Client: The target is a Halanaerobiales ribosomal protein of the L7Ae/L30e/S12e/Gadd45 family: MINDNNNNKMLVGSKQTLKAIKNNEVKKIFLAEDIDQPLKFKILQAVKNNNIPIEIFASKNELGRVCGIDVSAATAALLK

My starting antibody Fv is: VH: EVQLVESGGGLVQPGGSLRLSCAASGFTFDYYSIHWVRQAPGKGLEWVGWIFTINDYTDYADSVKGRFTISADTSKNTAYLQMNSLRAEDTAVYYCARLSTPHGYWGQGTLVTVSS VL: DIQMTQSPSSLSASVGDRVTITCRASQDISRFLAWYQQKPGKAPKLLIYSARYLASGVPSRFSGSGSGTDFTLTISSLQPEDFATYYCQQSYDYRLTFGQGTKVEIK

Folding the sequences together gives this model.
């Protein structure tokens, strides 16, 4: 899901985020602290291998709110 | 509860060295960014640098690059600021912080005075 | 680096007044802007994150707005405890930068 407040520079969701990391399209990752552990591990490994900064939010609800969506979000990406 | 506590500040001569510590509690020190921010007496806030603890990536403000080094020991839940070749303009209260989160956590600050 | 310019540098206002502080970024930073309050001898306290969301425990008289390059912190009804210096800070880049601060004095 794309946050309109960021002029289409924001991706929301784990699949889109992981794909964008692989494609070297990501400037910064956002991660909810209460993310499921298997997904957390995938994101952290991708971030570490690509040297991408990460910003942590206290919860999926907080991250969803900041992304401008009505639902929670486990992770999001700010594109280059 | 999340706490950050700085220590190691004091009086040091120009050209000297000092190491500050930032002890963290209430969260695991595994993938957070820890920032050092300083404030000279009567002045505003100045970002000094940061460390991304998952891979120890660091970056620094131009005013301190080459003289200051940030590190972390995740087993001790502590970040460090090594300050070398200190100058009078480095006199400030030094804060460590976990920024850009809904809660924004800062330590109490530790004073570094660089004077003859 | 992204430069943050605050206006005004200082202001005096009475209890109950509406106070507005502005912050301008040297480039588009989307909504990655925080506001801090700092009282003498204390560490800065986060008031607003992501331009418009209240940090935990912050009274509802504080609000933030803006996106892109122009941002505003508003105190709808100034209270005696709001005497402080206010800073904006961008987090669009991991090399963080702060505005120079705005000192709010109570008449």
């Amino acid at each position: 899901m794309i946050n309109d407040n960021n002029n289409n520079k924001m991706l929301v969701g784990s699949k889109q985020t992981l794909k964008a990391i692989k494609n070297n399209e990501v400037k910064k990752i956002f991660l909810a602290e209460d993310i499921d552990q298997p997904l957390k591990f995938k994101i952290l490994q991708a971030v570490k291998n690509n040297n991408i900064p990460i910003e942590i939010f206290a919860s999926k609800n907080e991250l969803g709110r900041v992304c401008g969506i009505d639902v929670s979000a486990a992770t999001a990406a700010l594109l280059k | 509860e999340v706490q950050l506590v700085e220590s190691g500040g004091g009086l040091v001569q120009p050209g000297g060295s000092l190491r500050l510590s930032c002890a963290a509690s209430g969260f695991t020190f595994d993938y957070y960014s820890i920032h050092w921010v300083r404030q000279a007496p009567g002045k505003g806030l100045e970002w000094v640098g940061w460390i991304f603890t998952i891979n120890d990536y660091t970056d620094y403000a131009d005013s301190v690059k080459g003289r200051f080094t940030i590190s972390a020991d995740t087993s001790k839940n502590t970040a460090y600021l090594q300050m070398n070749s200190l100058r009078a303009e480095d006199t400030a209260v030094y804060y460590c912080a976990r920024l850009s989160t809904p809660h924004g956590y800062w330590g109490q600050g530790t004073l570094v005075t660089v004077s003859s | 680096d992204i430069q943050m310019t605050q206006s005004p540098s200082s202001l005096s206002a009475s209890v109950g007044d509406r106070v507005t502080i502005t912050c301008r970024a040297s480039q588009d930073i989307s909504r990655f802007l925080a506001w801090y309050q700092q009282k003498p001898g204390k560490a800065p306290k986060l008031l607003i994150y992501s331009a418009r969301y209240l940090a935990s425990g912050v009274p509802s008289r504080f609000s933030g707005s803006g996106s892109g390059t122009d941002f505003t912190l508003t105190i709808s009804s100034l209270q005696p405890e709001d005497f402080a210096t206010y800073y904006c800070q961008q987090s669009y880049d991991y090399r963080l930068t702060f505005g120079q601060g705005t000192k709010v004095e109570i008449k």

Where does it sit?

Consultant: VH covers the helix bearing K40 and L44 and the strand around I54 and I56. VL meets K27, K28, F30 and the helix bearing E62, R65 and V66. Binder residues carry VH or VL, numbered sequentially along each chain; unlabelled residues are the target's. Every structure and binding outcome here is computed, not measured.

Client: Is VL Y49F with VL Y53N a predicted upgrade?

Consultant: No, a large downgrade, with no reliable pose. Framework VL Y49 hydrogen-bonds to E62 and R65, and VL Y53 to the R65 backbone. Both hydroxyls go, so neither mutation takes the blame alone.

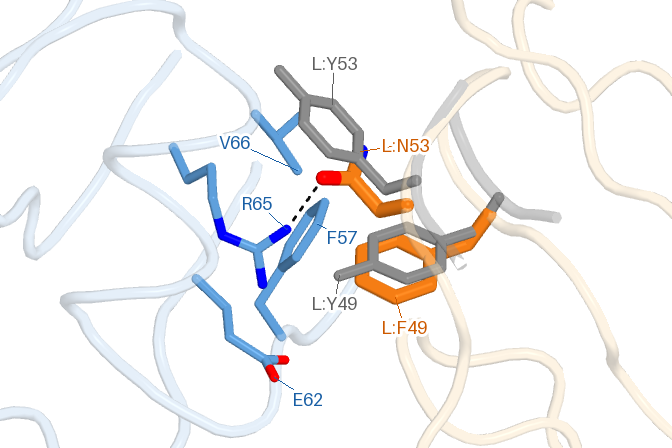
VL Y49F and Y53N near E62, R65 and V66, with old side chains gray, new ones orange and target residues blue. In every panel, a dashed line is a polar contact in that particular model; a bond that most other predictions lack is treated as absent in the text.

Client: Weaker or stronger with VL Y49E?

Consultant: Much weaker, by prediction, and the pose is uncertain. Glutamate removes the ring lying against V66 and may repel E62.

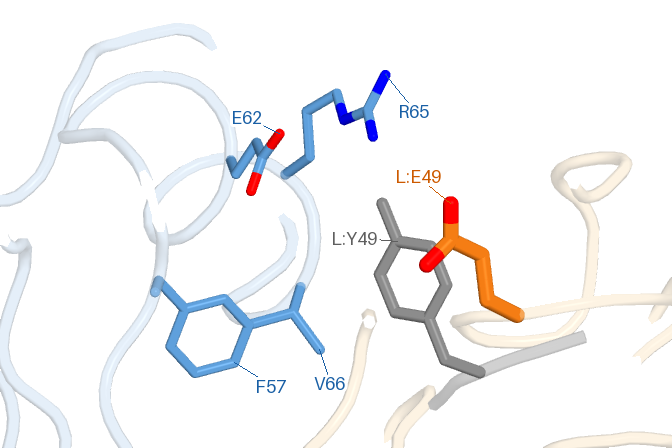
VL Y49E near E62, R65 and V66.

Client: Should VH F52I with VL Y53F bind worse than the running best?

Consultant: No, it should bind better, and both mutations carry forward. VH 52, in CDR-H2, trades V47 and I54 for N51. VL F53 loses its hydrogen bond but rests against R65 and V66, suggesting that bond is dispensable. VH T101 gains one to E55.

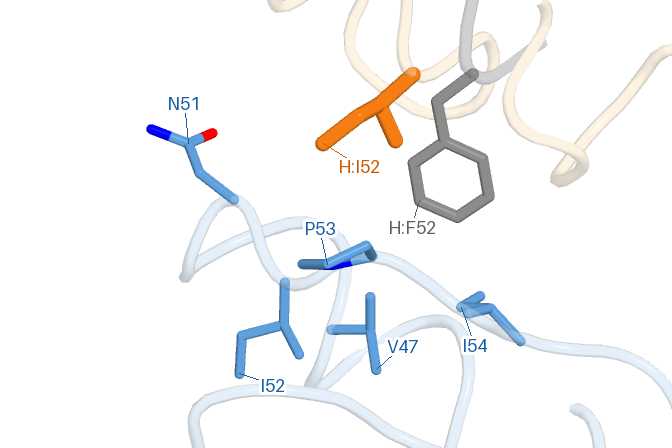
VH F52I near V47, N51 and I54.

Client: Is VH H103F an upgrade?

Consultant: No, a predicted sideways move, so it is dropped. The CDR-H3 histidine has no lasting contact; phenylalanine reaches A58 without evident benefit.

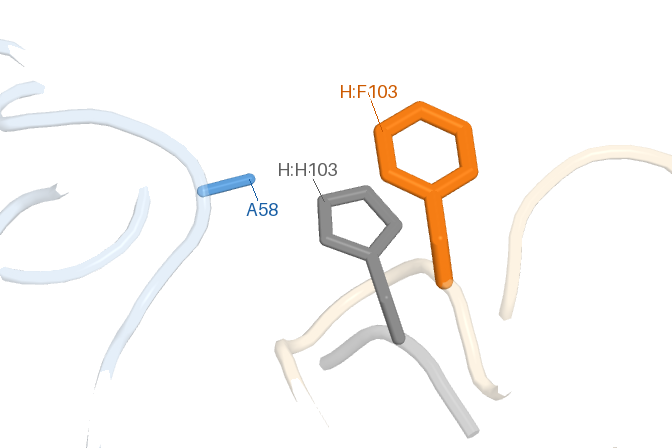
VH H103F near A58, with the old binder laid onto the new pose.

Client: Weaker or stronger with VH Y57D and VH P102T?

Consultant: Far weaker in the prediction, with no dependable placement. VH Y57 lies against N51, and VH P102 against F57. Losing the aromatic ring, proline's rigidity or both could be responsible.

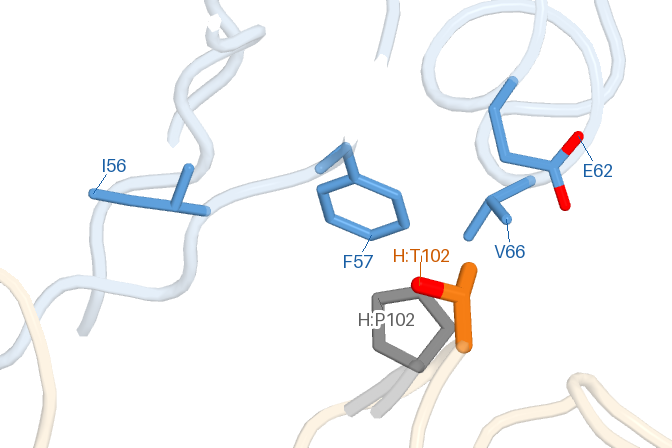
VH P102T near I56, F57 and E62.

Client: Should VH P102Y with VL R31Y bind worse?

Consultant: Yes, worse is expected. VH 102 still meets F57, and VL 31 goes from grazing N7 and V66 to touching N6. VH Y31, however, loses I54 and I56, which may be the cost.

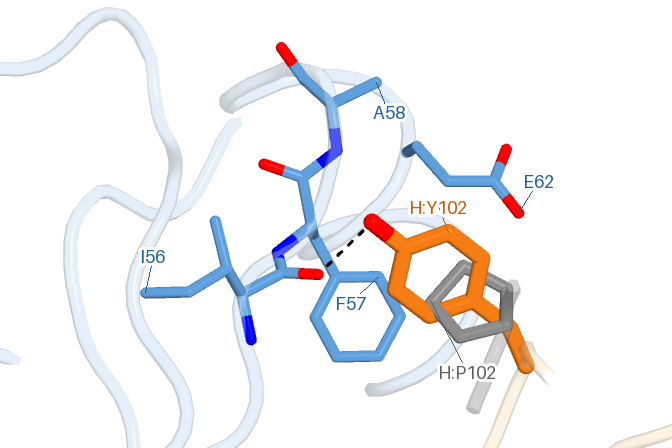
VH P102Y near I56, F57 and A58.

Client: Is VH I52D with VH Y57L an upgrade?

Consultant: No, a steep predicted downgrade. Both original residues lean on N51, and with no trustworthy pose for the mutant, the cause stays open.

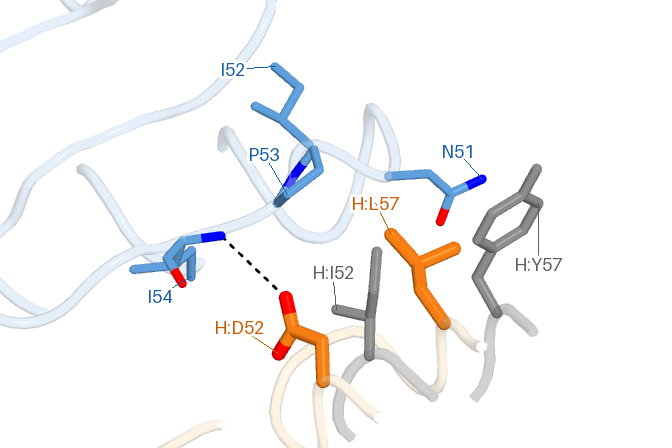
VH I52D and Y57L near N51, P53 and I54.

Client: Weaker or stronger with VL Y49I and VL S91W?

Consultant: Neither, as modelled, so the running best stays. VL I49 gives up the bonds to E62 and R65 but contacts V66. VL W91 keeps its backbone bond to K28 and adds F30 and V66. Extra hydrophobic contact may offset the lost bonds.

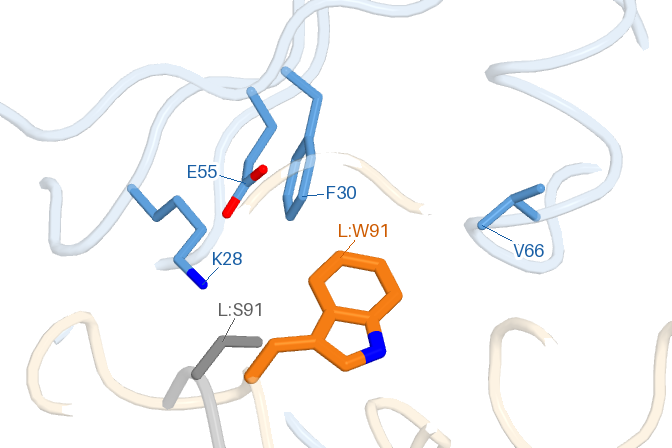
VL S91W near K28, F30 and V66.

Client: Should VH I52K with VL Y49R bind worse?

Consultant: Yes, far worse by prediction, with no credible pose. The replaced residues touch N51 and bond to E62 and R65, respectively. Arginine might repel R65, but the lysine could equally matter.

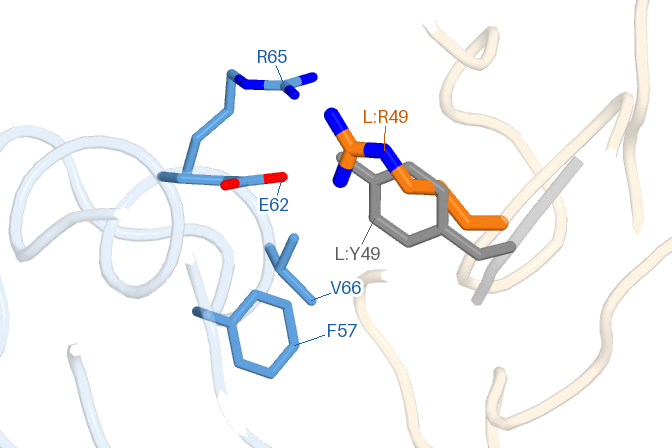
VL Y49R near E62 and R65, with the mutant laid onto the earlier pose.

Client: Is VL F32N with VL Y92F an upgrade?

Consultant: No, a predicted downgrade. VL F92 retains K27 and L78, but VL 32 swaps F30 and L78 for a hydrogen bond to K28. The pose shifts, and VH Y31 and VH Y32 lose I56. That hydrophobic patch probably prefers the ring.

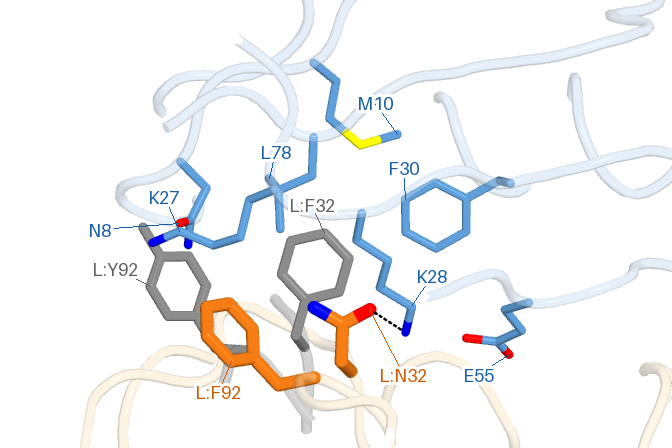
VL F32N and Y92F near K27, K28, F30 and L78.

Client: Weaker or stronger with VH Y31I and VL F53V?

Consultant: Predicted weaker. VH I31, in CDR-H1, still touches K40, L44 and I56, but loses I54 and the hydrogen bond to K40. VL V53 only brushes E62 and R65, perhaps too short to cover R65 and V66 as phenylalanine does.

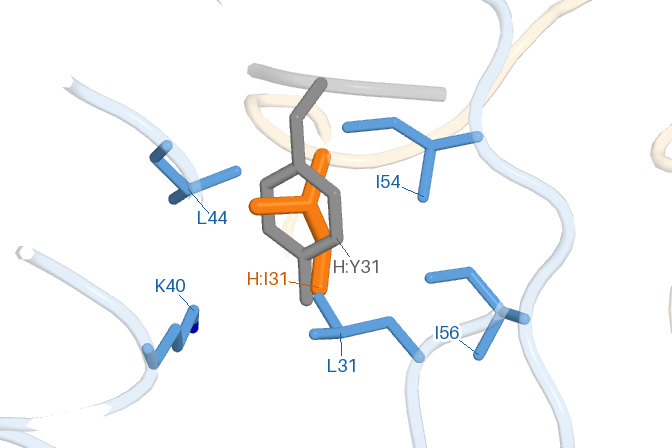
VH Y31I near K40, L44, I54 and I56.

Client: Should VH S100Y with VH P102E bind worse?

Consultant: No, about the same is expected, and neither is kept. VH 100 only skims I56 either way. VH 102 trades F57 for A58, bonding to its backbone, so proline appears replaceable here.

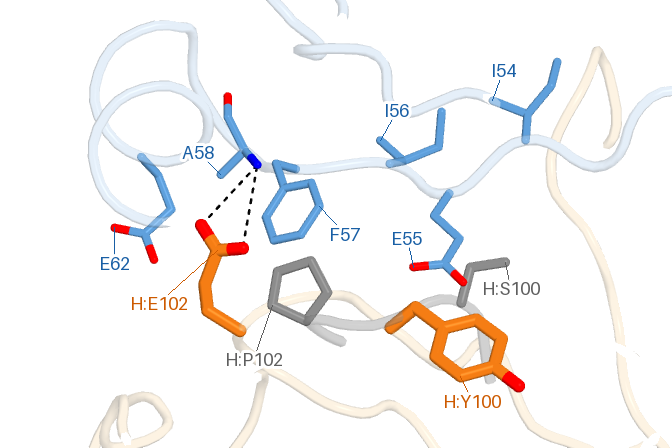
VH S100Y and P102E near I56, F57 and A58.

Client: Is VH Y32R with VL F53G an upgrade?

Consultant: No, a computed downgrade. VH 32 turns its hydrogen bond with E33 into a salt bridge but loses I56, while glycine abandons R65 and V66. The charge pair apparently cannot repay the lost packing.

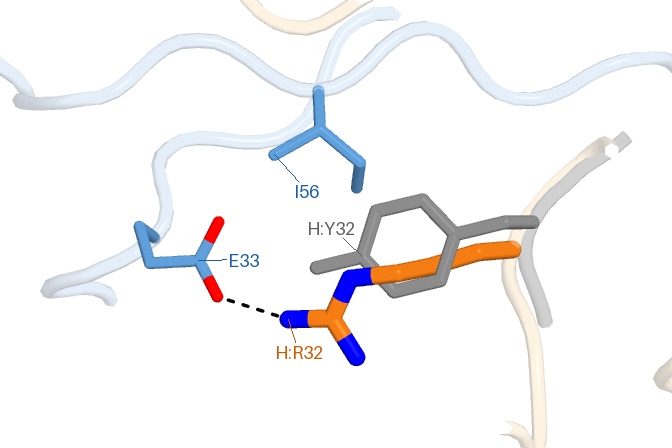
VH Y32R near E33 and I56.

Client: Weaker or stronger with VH Y31R?

Consultant: Predicted much weaker, without a convincing pose. The tyrosine sits against K40, L44, I54 and I56. Arginine likely suits neither the hydrophobic surface nor the positive K40.

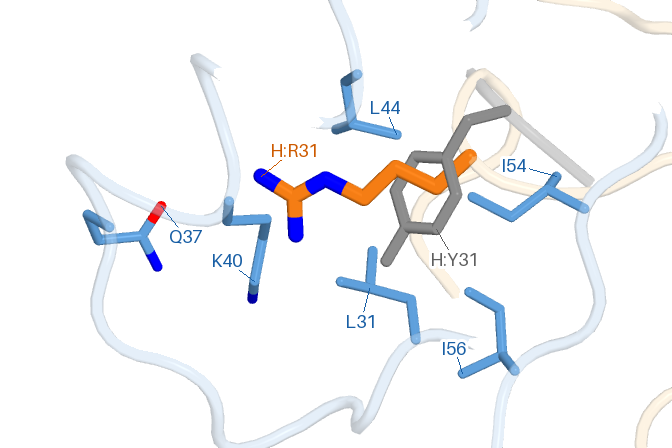
VH Y31R near K40, L44, I54 and I56.

Client: Should VH Y31L with VH I52E bind worse?

Consultant: No, it should bind better, and becomes the running best. VH L31 loses I54 and the K40 hydrogen bond but keeps touching K40, L44 and I56. VH E52 leaves N51 for P53 and I54, bonding to the I54 backbone. Glutamate may have the reach for that strand edge, though neither mutation is isolated.

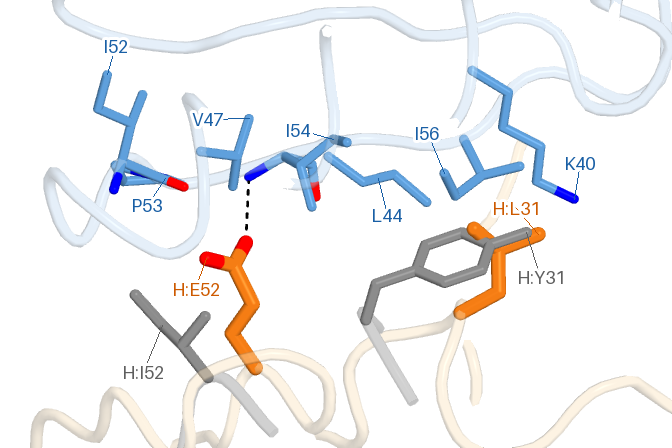
VH Y31L and I52E near K40, L44, P53 and I54.

Client: Is VH Y57H an upgrade?

Consultant: No, a sideways move in the model, so tyrosine stays. Histidine keeps N51 and loses P53, suggesting a smaller ring suffices.

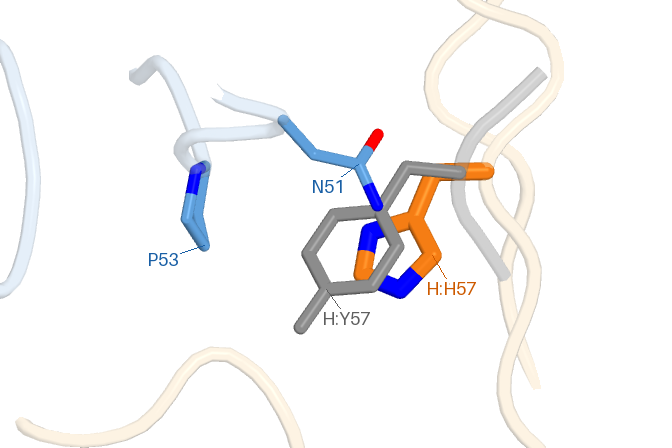
VH Y57H near N51 and P53.

Client: Weaker or stronger with VL L96W?

Consultant: Predicted stronger, and it is kept. Neither residue at this CDR-L3 position steadily touches the target, so direct contact cannot explain it. Elsewhere, salt bridges form from VH D30 to K40 and VH R98 to E33, and VH S100 bonds to E33, while VH T101 loses its E55 bond. Tryptophan may reposition neighbouring loops.

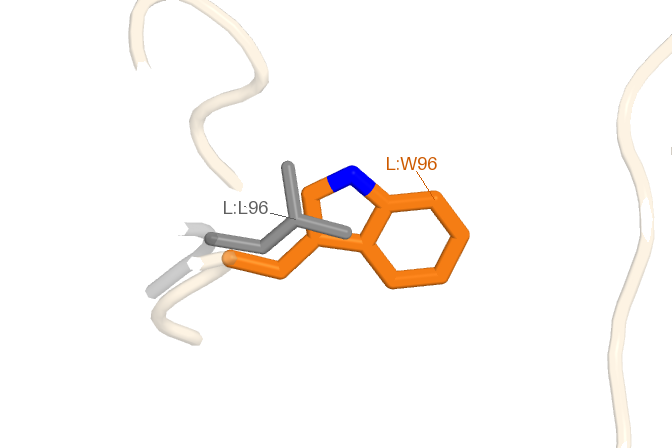
VL L96W, with no target residue close enough to draw.

Client: Which design is best overall?

Consultant: The one carrying VH Y31L, VH F52E, VL Y53F and VL L96W, predicted to bind far better than the start: VH: EVQLVESGGGLVQPGGSLRLSCAASGFTFDLYSIHWVRQAPGKGLEWVGWIETINDYTDYADSVKGRFTISADTSKNTAYLQMNSLRAEDTAVYYCARLSTPHGYWGQGTLVTVSS VL: DIQMTQSPSSLSASVGDRVTITCRASQDISRFLAWYQQKPGKAPKLLIYSARFLASGVPSRFSGSGSGTDFTLTISSLQPEDFATYYCQQSYDYRWTFGQGTKVEIK

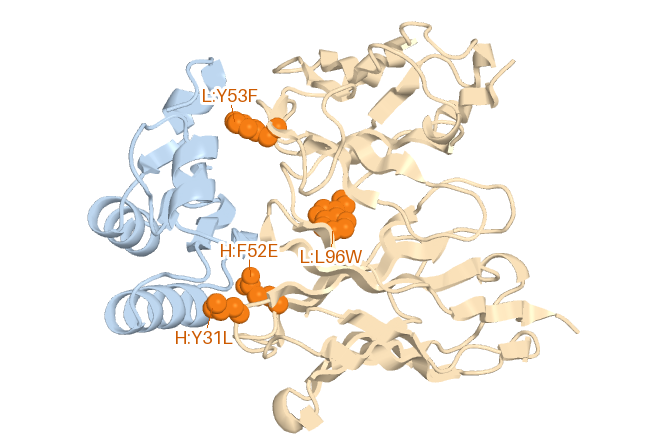
The final complex, with the target pale blue, the binder pale orange and side chains differing from the start as orange spheres.

Client: What does this target want?

Consultant: The predictions favor hydrophobic cover with polar contacts around it. In VH, that means leucine at 31 against L44 and I56, tyrosine at 32 on I56, glutamate at 52 bonding to the I54 backbone, and a ring at 57 beside N51. VH T101 pairs with the backbone of I56 and A58, while VH D30 and VH R98 complement K40 and E33.

In VL, they favor phenylalanine at 32 over F30 and L78, tyrosine at 49 for E62 and R65, phenylalanine at 53 over R65 and V66, and tryptophan at 96, apparently acting indirectly.

They disfavor arginine at VH 31 and glutamate at VL 49, each tested alone. Shrinking VL 32 or VL 53, and aspartate or lysine at VH 52, also look unfavorable, though that evidence comes only from paired mutations.